Interviewer: The target is the FKBP-type PPIase domain of trigger factor from Finegoldia magna: NDTVSINFKGFVDDKAFDGGEAEDYELVLGSHTFIPGFEEQIVGHNAGDEFDVNVKFPEDYHEDSLKGKDAKFECKINSIKEKVLP

The starting nanobody, numbered sequentially along the chain, is: QVQLVESGGGLAQAGGSLRLSCAASGRTESIRDMAWFRQPPGKEREFVAAGFGPPRGIYYADSVKGRFTISRDNAKNTVYLQMNSLKPEDTAVYYCAAQTRYSSYREEKFDYWGQGTQVTVSS

Folding the sequences together gives this model.
């Protein structure tokens, strides 16, 4: 349940797609707000790590041009904050 | 710089349906995501639905899952909330909100807000 600050940039067929990038995004691990498979590939990385996340957009995704597409997100973890559970 | 206008609120009977719209105008190119919130009488404003923009999935509050559906027009500056199987507990002022940077769905992360539209569900 850590909060990570992450940069990412998404690619389909080696081409960046509009809206697929962010800097300093605060993602709460375990929130399930990203498509399936994304958060799992962040687990185990440390601040400063640069890595790829490979995912498949669901067939019913809300963006028609991305439905069912394989994507690569180039990621960097900027910082990690540990959350204290209640 | 960005104006949000909600419409479609009104009176419904329990079990009924309403469709809300939120039109954005002004510098809409700065908008990264739009969301619905609601404020029930005497309660704090709460998140309802959002999640446009890869790699995010559409996300609903537990209290509305399976009954409400958020959608967006092709130009991406109007969002809709289809509310089915309405309950008296859905009575609230519904707000449209926009954020200019991707971030969490906490209300303080939203930069622009509409004035709200009242939804009243009678038993």
């Amino acid at each position: 349940n850590d909060t990570v600050s992450i940069n990412f940039k998404g690619f389909v067929d080696d081409k960046a797609f509009d809206g697929g990038e962010a800097e300093d995004y605060e993602l709460v691990l375990g929130s399930h707000t990203f498509i399936p498979g994304f958060e799992e590939q962040i687990v185990g990385h440390n601040a400063g790590d640069e890595f790829d996340v490979n995912v498949k957009f669901p067939e019913d995704y809300h963006e028609d041009s991305l439905k069912g597409k394989d994507a690569k997100f180039e990621c960097k973890i900027n910082s990690i904050k540990e959350k204290v559970l209640p | 710089q960005v104006q949000l206008v909600e419409s479609g609120g009104g009176l419904a009977q329990a079990g009924g349906s309403l469709r809300l719209s939120c039109a954005a105008s002004g510098r809409t190119e700065s908008i990264r995501d739009m969301a619905w919130f609601r404020q029930p009488p005497g309660k704090e404003r709460e998140f309802v639905a959002a999640g446009f923009g890869p790699p995010r999935g559409i996300y609903y509050a537990d209290s509305v899952k399976g009954r409400f559906t958020i959608s967006r027009d092709n130009a991406k500056n109007t969002v809709y909330l289809q509310m089915n199987s309405l309950k008296p507990e859905d009575t609230a002022v519904y707000y449209c909100a926009a954020q200019t940077r991707y971030s969490s769905y906490r209300e303080e992360k939203f930069d622009y807000w509409g004035q709200g539209t009242q939804v009243t569900v009678s038993s």

Designer: All structures and binding effects here are computed, not measured, and they may be mistaken.

Interviewer: What does round 1 show for P54Y+I58L, in CDR2?

Designer: The pair is expected to help and becomes the reference. Tyrosine keeps proline's packing against target F17, Y61 and L66, gives up F57, and reaches G19, H62 and E63. It also hydrogen-bonds to E63, which loses its salt bridge to binder R72. Position 58 rests on target H62 either way. The large ring with a polar tip is the likelier source of the gain, though neither replacement is tried alone.

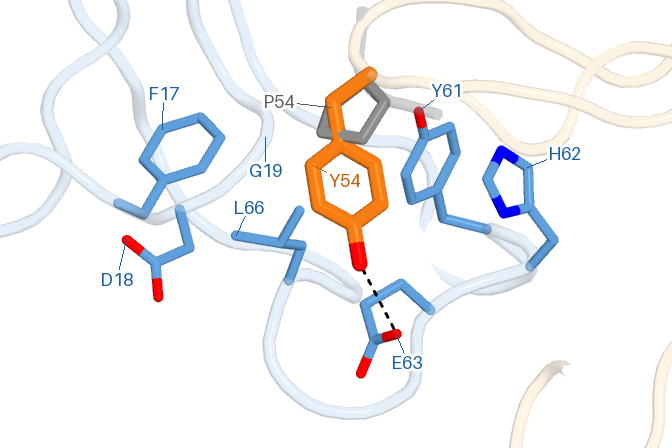
Close-up of P54Y with target F17, Y61, H62, E63 and L66, showing the old side chain in gray, the new in orange and the target in blue. Here and below, any dashes link polar atoms that lie close in one sampled model; the description keeps to bonds found in a majority of the models.

Interviewer: Round 2 puts a tyrosine next door, P55Y.

Designer: That is expected to hurt badly. P55 sits in a hydrophobic pocket of target F8, F34, I35, F38 and F73, its backbone hydrogen-bonded to that of I35. With tyrosine, no reliable binding arrangement emerges. The pocket probably suits proline's compact ring and constrained backbone.

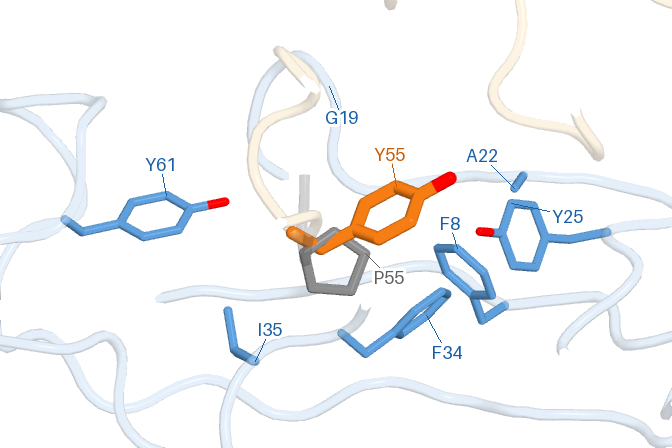
P55Y with target F8, Y25, F34, I35 and Y61.

Interviewer: And Y54P+P55I in round 3?

Designer: It is expected to hurt, so the reference stands. Isoleucine keeps the backbone bond to target I35 and adds F17 and G20, but no longer packs against the I35 and F38 side of the pocket. Proline at 54 retains only target G19 and a backbone bond to Y61. Shifting the proline by one place seems to weaken the fit at both positions.

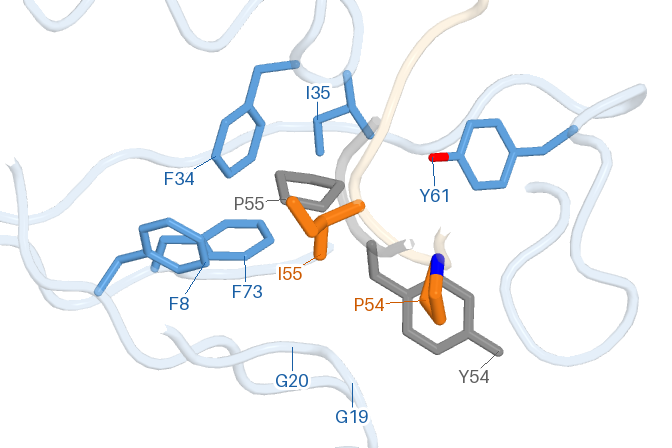
Y54P+P55I with target F8, G19, F34, I35, Y61 and F73.

Interviewer: Round 4 combines CDR2 and CDR3 replacements, Y54W+Y102E.

Designer: Together they are expected to hurt severely, and the nanobody cannot be placed with confidence. Tryptophan is bulkier than Y54 and lacks its hydroxyl. Glutamate puts a charge where Y102 lies against target F8, A22 and Y25. Either could be responsible.

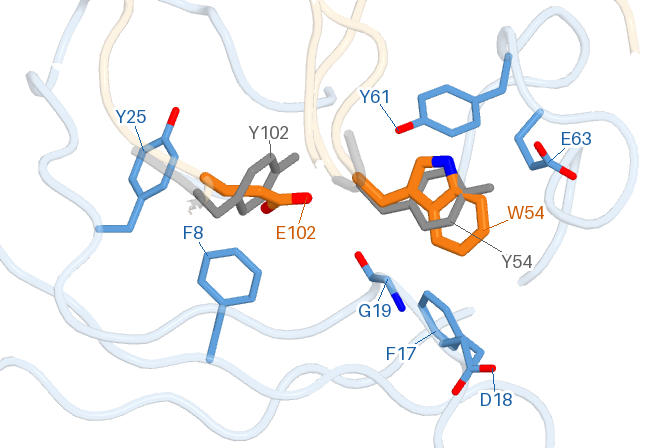
Y54W+Y102E with target F8, F17, Y25, Y61 and E63.

Interviewer: What about F52Y, in CDR2, for round 5?

Designer: This one is expected to hurt. Both rings pack against target H62, so the contacts don't explain the loss. The added hydroxyl gains no hydrogen bond to the target.

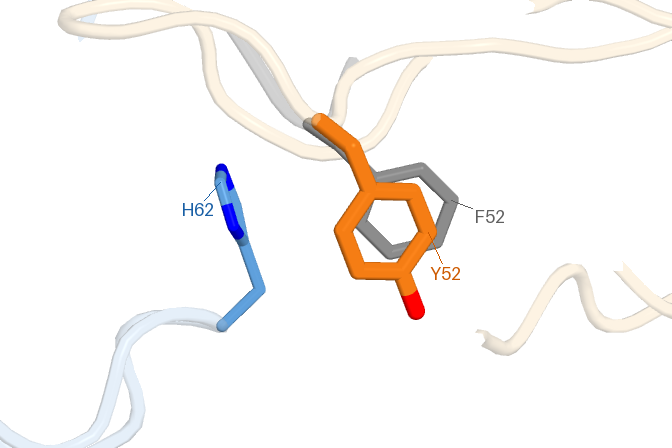
F52Y with target H62.

Interviewer: Round 6 is F52Y+P55L+L58R.

Designer: The trio is expected to hurt greatly, with no dependable model of the complex. It repeats the unfavorable F52Y, removes the pocket proline, and swaps the leucine against target H62 for a long, charged side chain. Their shares can't be separated.

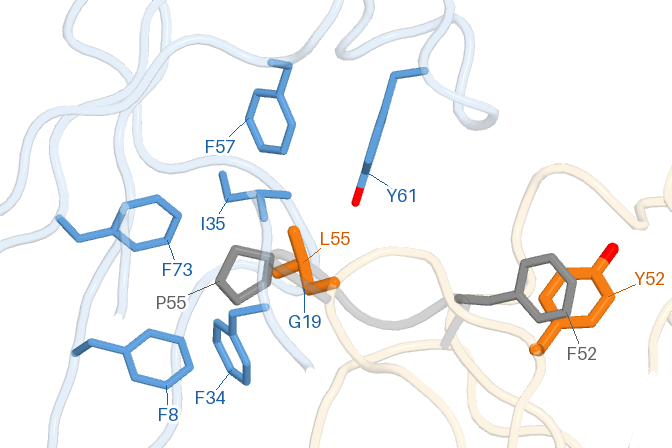
F52Y and P55L with target F8, F34, I35, Y61 and F73.

Interviewer: How does CDR3 take S103N+S104N+Y105H in round 7?

Designer: These are expected to help, and they join the reference. The serines only graze target Y25 and E26. Both asparagines pack against Y25 and hydrogen-bond to the backbone of E26, and N103 also bonds to that of D24. Amides reach farther than serine hydroxyls, which plausibly suits this exposed stretch of backbone. H105 has less contact with target T33 than tyrosine has, and binder R106 loses a salt bridge to E26. Meanwhile binder R32 gains a bond to the target G19 backbone, and R72 regains E63. The credit belongs to the set.

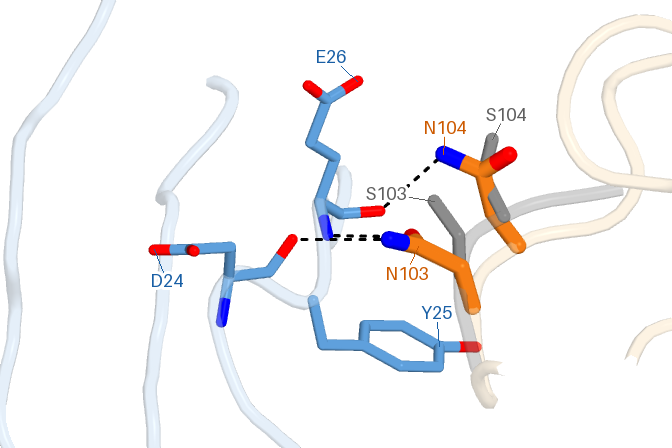
S103N and S104N with target D24, Y25 and E26.

Interviewer: Round 8 returns to CDR2 with R56F+G57D.

Designer: Predicted binding is about unchanged, so the reference stays. Arginine hydrogen-bonds to target Y25 and touches T33, whereas phenylalanine packs against Y25 and F34. Aspartate adds contact with target I35, and both positions keep their backbone bonds. Binder R32 loses its bonds to target G19 and E21, so gains and losses may cancel.

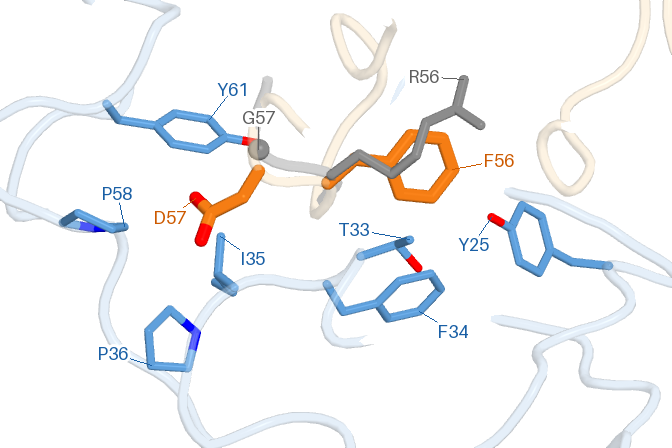
R56F+G57D with target Y25, T33, F34, I35 and Y61.

Interviewer: What comes of G51K+Y54W+L58N in round 9?

Designer: They are expected to hurt a great deal, leaving no trustworthy placement. The backbone of G51 bonds to target H62, and L58 packs against the same histidine. Adding a long side chain at one and a polar one at the other may disturb that arrangement, while tryptophan again displaces Y54.

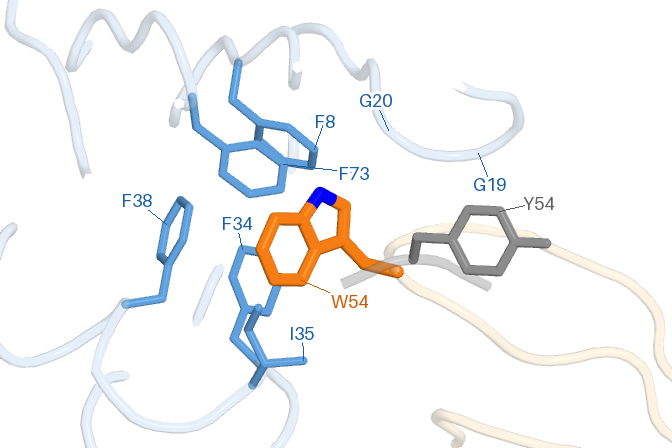
Y54W with target F8, G19, F34, I35, F38 and F73.

Interviewer: Round 10 brings F52Q+P55L+Y102K.

Designer: Expect this to hurt heavily too, as the modelled binding position is unreliable. F52 only brushes target H62 in this reference, but P55 and Y102 both pack against target F8 and its neighbors. Losing both rings could undo that hydrophobic patch.

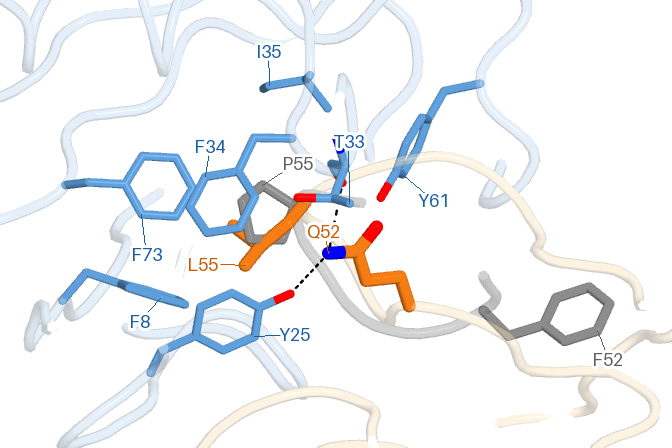
F52Q and P55L with target F8, Y25, F34, I35 and F73.

Interviewer: And round 11, G53I+Y102L?

Designer: It is expected to hurt sharply, although the complex still forms in the model. Leucine keeps target A22 and Y25 but loses F8, and binder K76 loses its salt bridge to target E63. Isoleucine at 53, like glycine, hardly meets the target. These modest shifts don't fully explain the drop. The CDR2 loop may need glycine's flexibility.

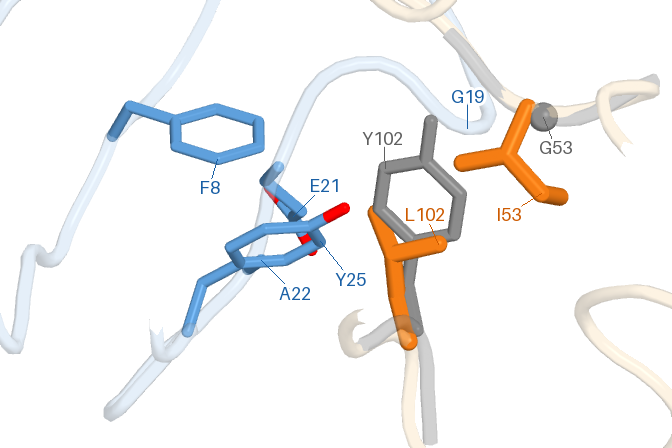
G53I+Y102L with target F8, G19, A22 and Y25.

Interviewer: Round 12 tries Y54Q+P55D+K109R.

Designer: That combination is expected to hurt substantially and yields no convincing complex. Glutamine lacks the broad ring of Y54, and aspartate would bury a charge among the target's phenylalanines. In CDR3, arginine preserves the charge with which K109 pairs with target E26, making it the least likely cause.

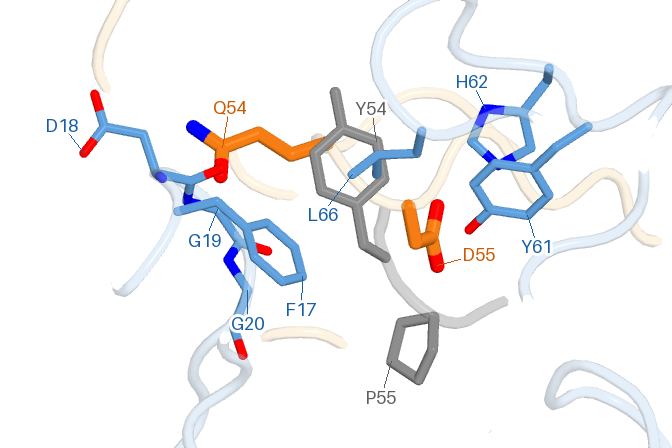
Y54Q and P55D, laid onto the earlier design's pose, with target F17, Y61, H62 and L66.

Interviewer: What of P55S+Y59H+Y102W in round 13?

Designer: These are expected to hurt badly, and the binding position is again uncertain. Serine is small and polar for the proline's pocket, so smallness alone may not suffice. But the tyrosines against target T33 and against F8, A22 and Y25 change too, which prevents singling it out.

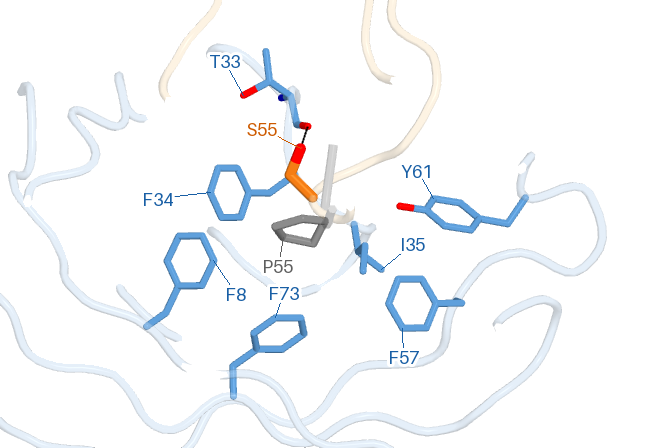
P55S with target F8, F34, I35, F57 and F73.

Interviewer: Round 14 is G51D+G53E+P55I.

Designer: It is expected to hurt severely, with no credible fit to the target. Two glycines beside target H62 become acids, which may strain the loop and repel nearby target E63. The pocket also loses its proline.

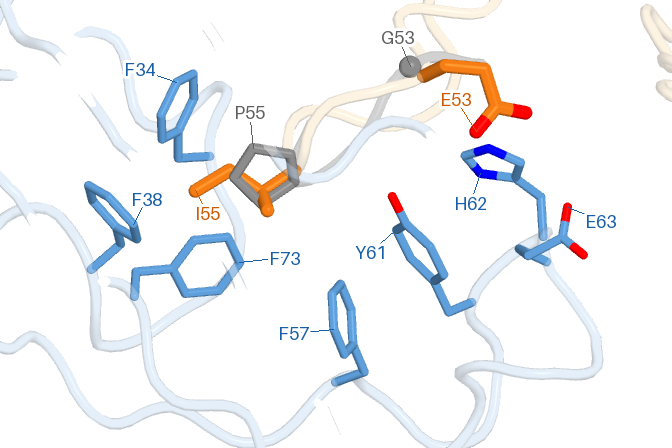
G53E and P55I with target F34, F38, Y61, H62, E63 and F73.

Interviewer: How does G51K fare alone, in round 15?

Designer: Even alone it is expected to hurt greatly, and no reliable pose remains. This replacement could therefore account for round 9. Glycine meets target H62 through its backbone, and since variants with either charge here fare poorly, I infer a need for space or flexibility.

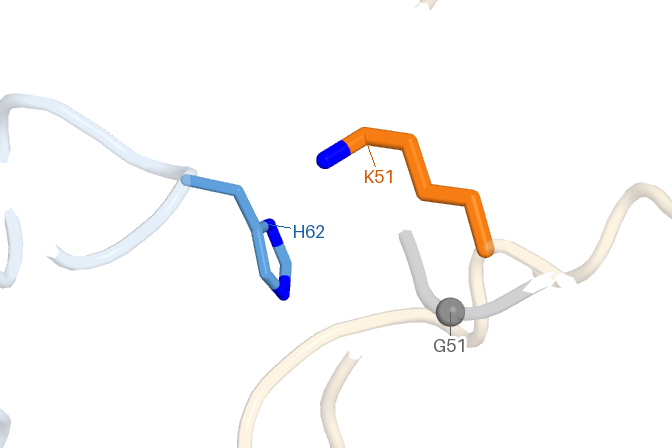
G51K, laid onto the earlier design's pose, with target H62.

Interviewer: Round 16 makes the replacement R56K.

Designer: Lysine is expected to help and is carried into the reference. It gives up arginine's hydrogen bond to target Y25 and contact with T33, packing against Y25 and F34 instead. The backbone bonds to target Y61 and H62 persist, and binder P55 now also touches target F57. A slimmer, flexible chain may let the loop settle better into the pocket.

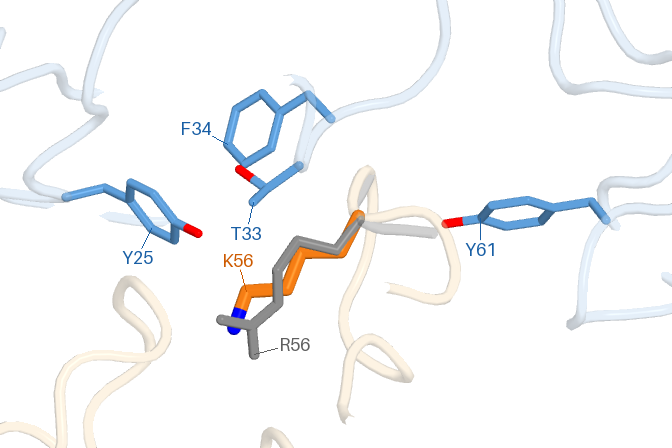
R56K with target Y25, T33, F34 and Y61.

Interviewer: What does R32E do in CDR1, in round 17?

Designer: The charge reversal is expected to hurt strongly. Arginine hydrogen-bonds to the backbone of target G19 and E21. Glutamate cannot donate such bonds, may be repelled by this acidic loop, and holds no lasting contact. CDR3 suffers as well: binder Y102 leaves target F8 and Y25, and N103 loses D24, despite new contacts from binder R106 and E107.

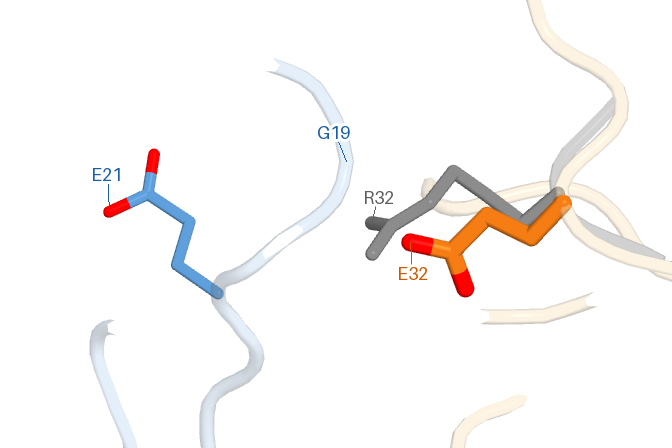
R32E with target G19 and E21.

Interviewer: And F52T+K56W in round 18?

Designer: The pair is expected to hurt a lot, and its placement is unresolved. Threonine removes the ring against target H62, while tryptophan may be too bulky for lysine's place against target Y25 and F34.

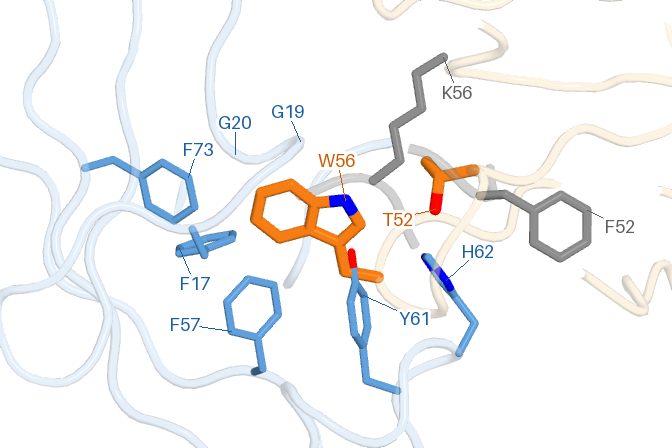
F52T+K56W, laid onto the earlier design's pose, with target F17, F57, Y61, H62 and F73.

Interviewer: Round 19 tries K56Y.

Designer: Tyrosine is expected to hurt considerably. It keeps target F34 but trades Y25 for T33 and loses the backbone bond to H62. Binder F52 and L58 also leave H62, and R32 loses target G19, although Y54 gains contacts. The loop appears to shift. Since phenylalanine is tolerated alongside G57D, a ring as such may not be the problem.

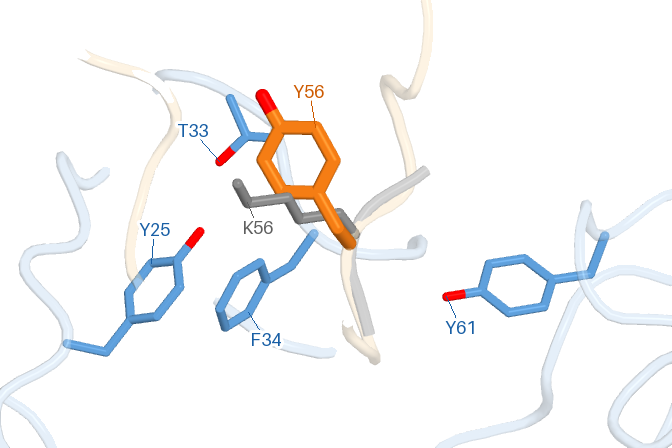
K56Y with target Y25, T33, F34 and Y61.

Interviewer: Which design comes out best overall?

Designer: The round 16 reference, carrying P54Y+R56K+I58L+S103N+S104N+Y105H. Its modelled interface is confident, and it is predicted to bind far better than the start. Its sequence is: QVQLVESGGGLAQAGGSLRLSCAASGRTESIRDMAWFRQPPGKEREFVAAGFGYPKGLYYADSVKGRFTISRDNAKNTVYLQMNSLKPEDTAVYYCAAQTRYNNHREEKFDYWGQGTQVTVSS

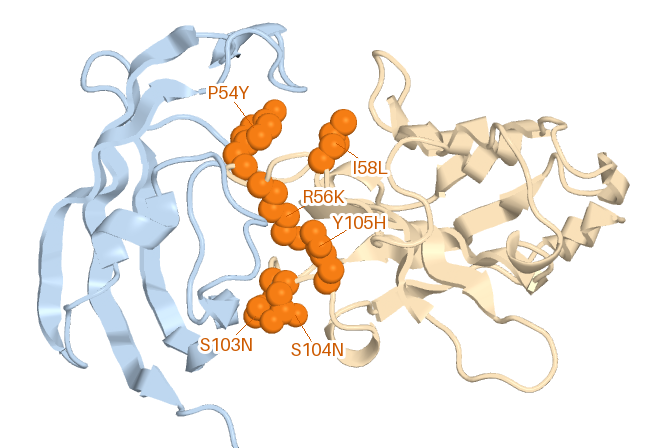
The whole final complex, with the target pale blue, the nanobody pale orange and side chains that differ from the start as orange spheres.

Interviewer: So what does this target want from a binder?

Designer: The predictions favor a CDR2 loop that seats P55 in the target's aromatic pocket. Beside it, they favor Y54 spanning target F17, Y61 and L66 and bonding to E63, and a slender K56 against Y25 and F34. Binder F52 and L58 provide hydrophobic cover for target H62, with glycines at 51 and 53.

Around that core, they favor R32 donating hydrogen bonds to the target's G19 and E21 backbone, and an aromatic Y102 against F8 and Y25. Asparagines at 103 and 104 suit the backbone from target D24 to E26, while binder K76 and K109 pair with E63 and E26.

They argue against replacing P55, lysine at 51, an acid at 32, and tyrosine at 52 or 56. Changes at 53 and 102 and tryptophan at 54 or 56 also look unfavorable, though that evidence comes only from combined replacements.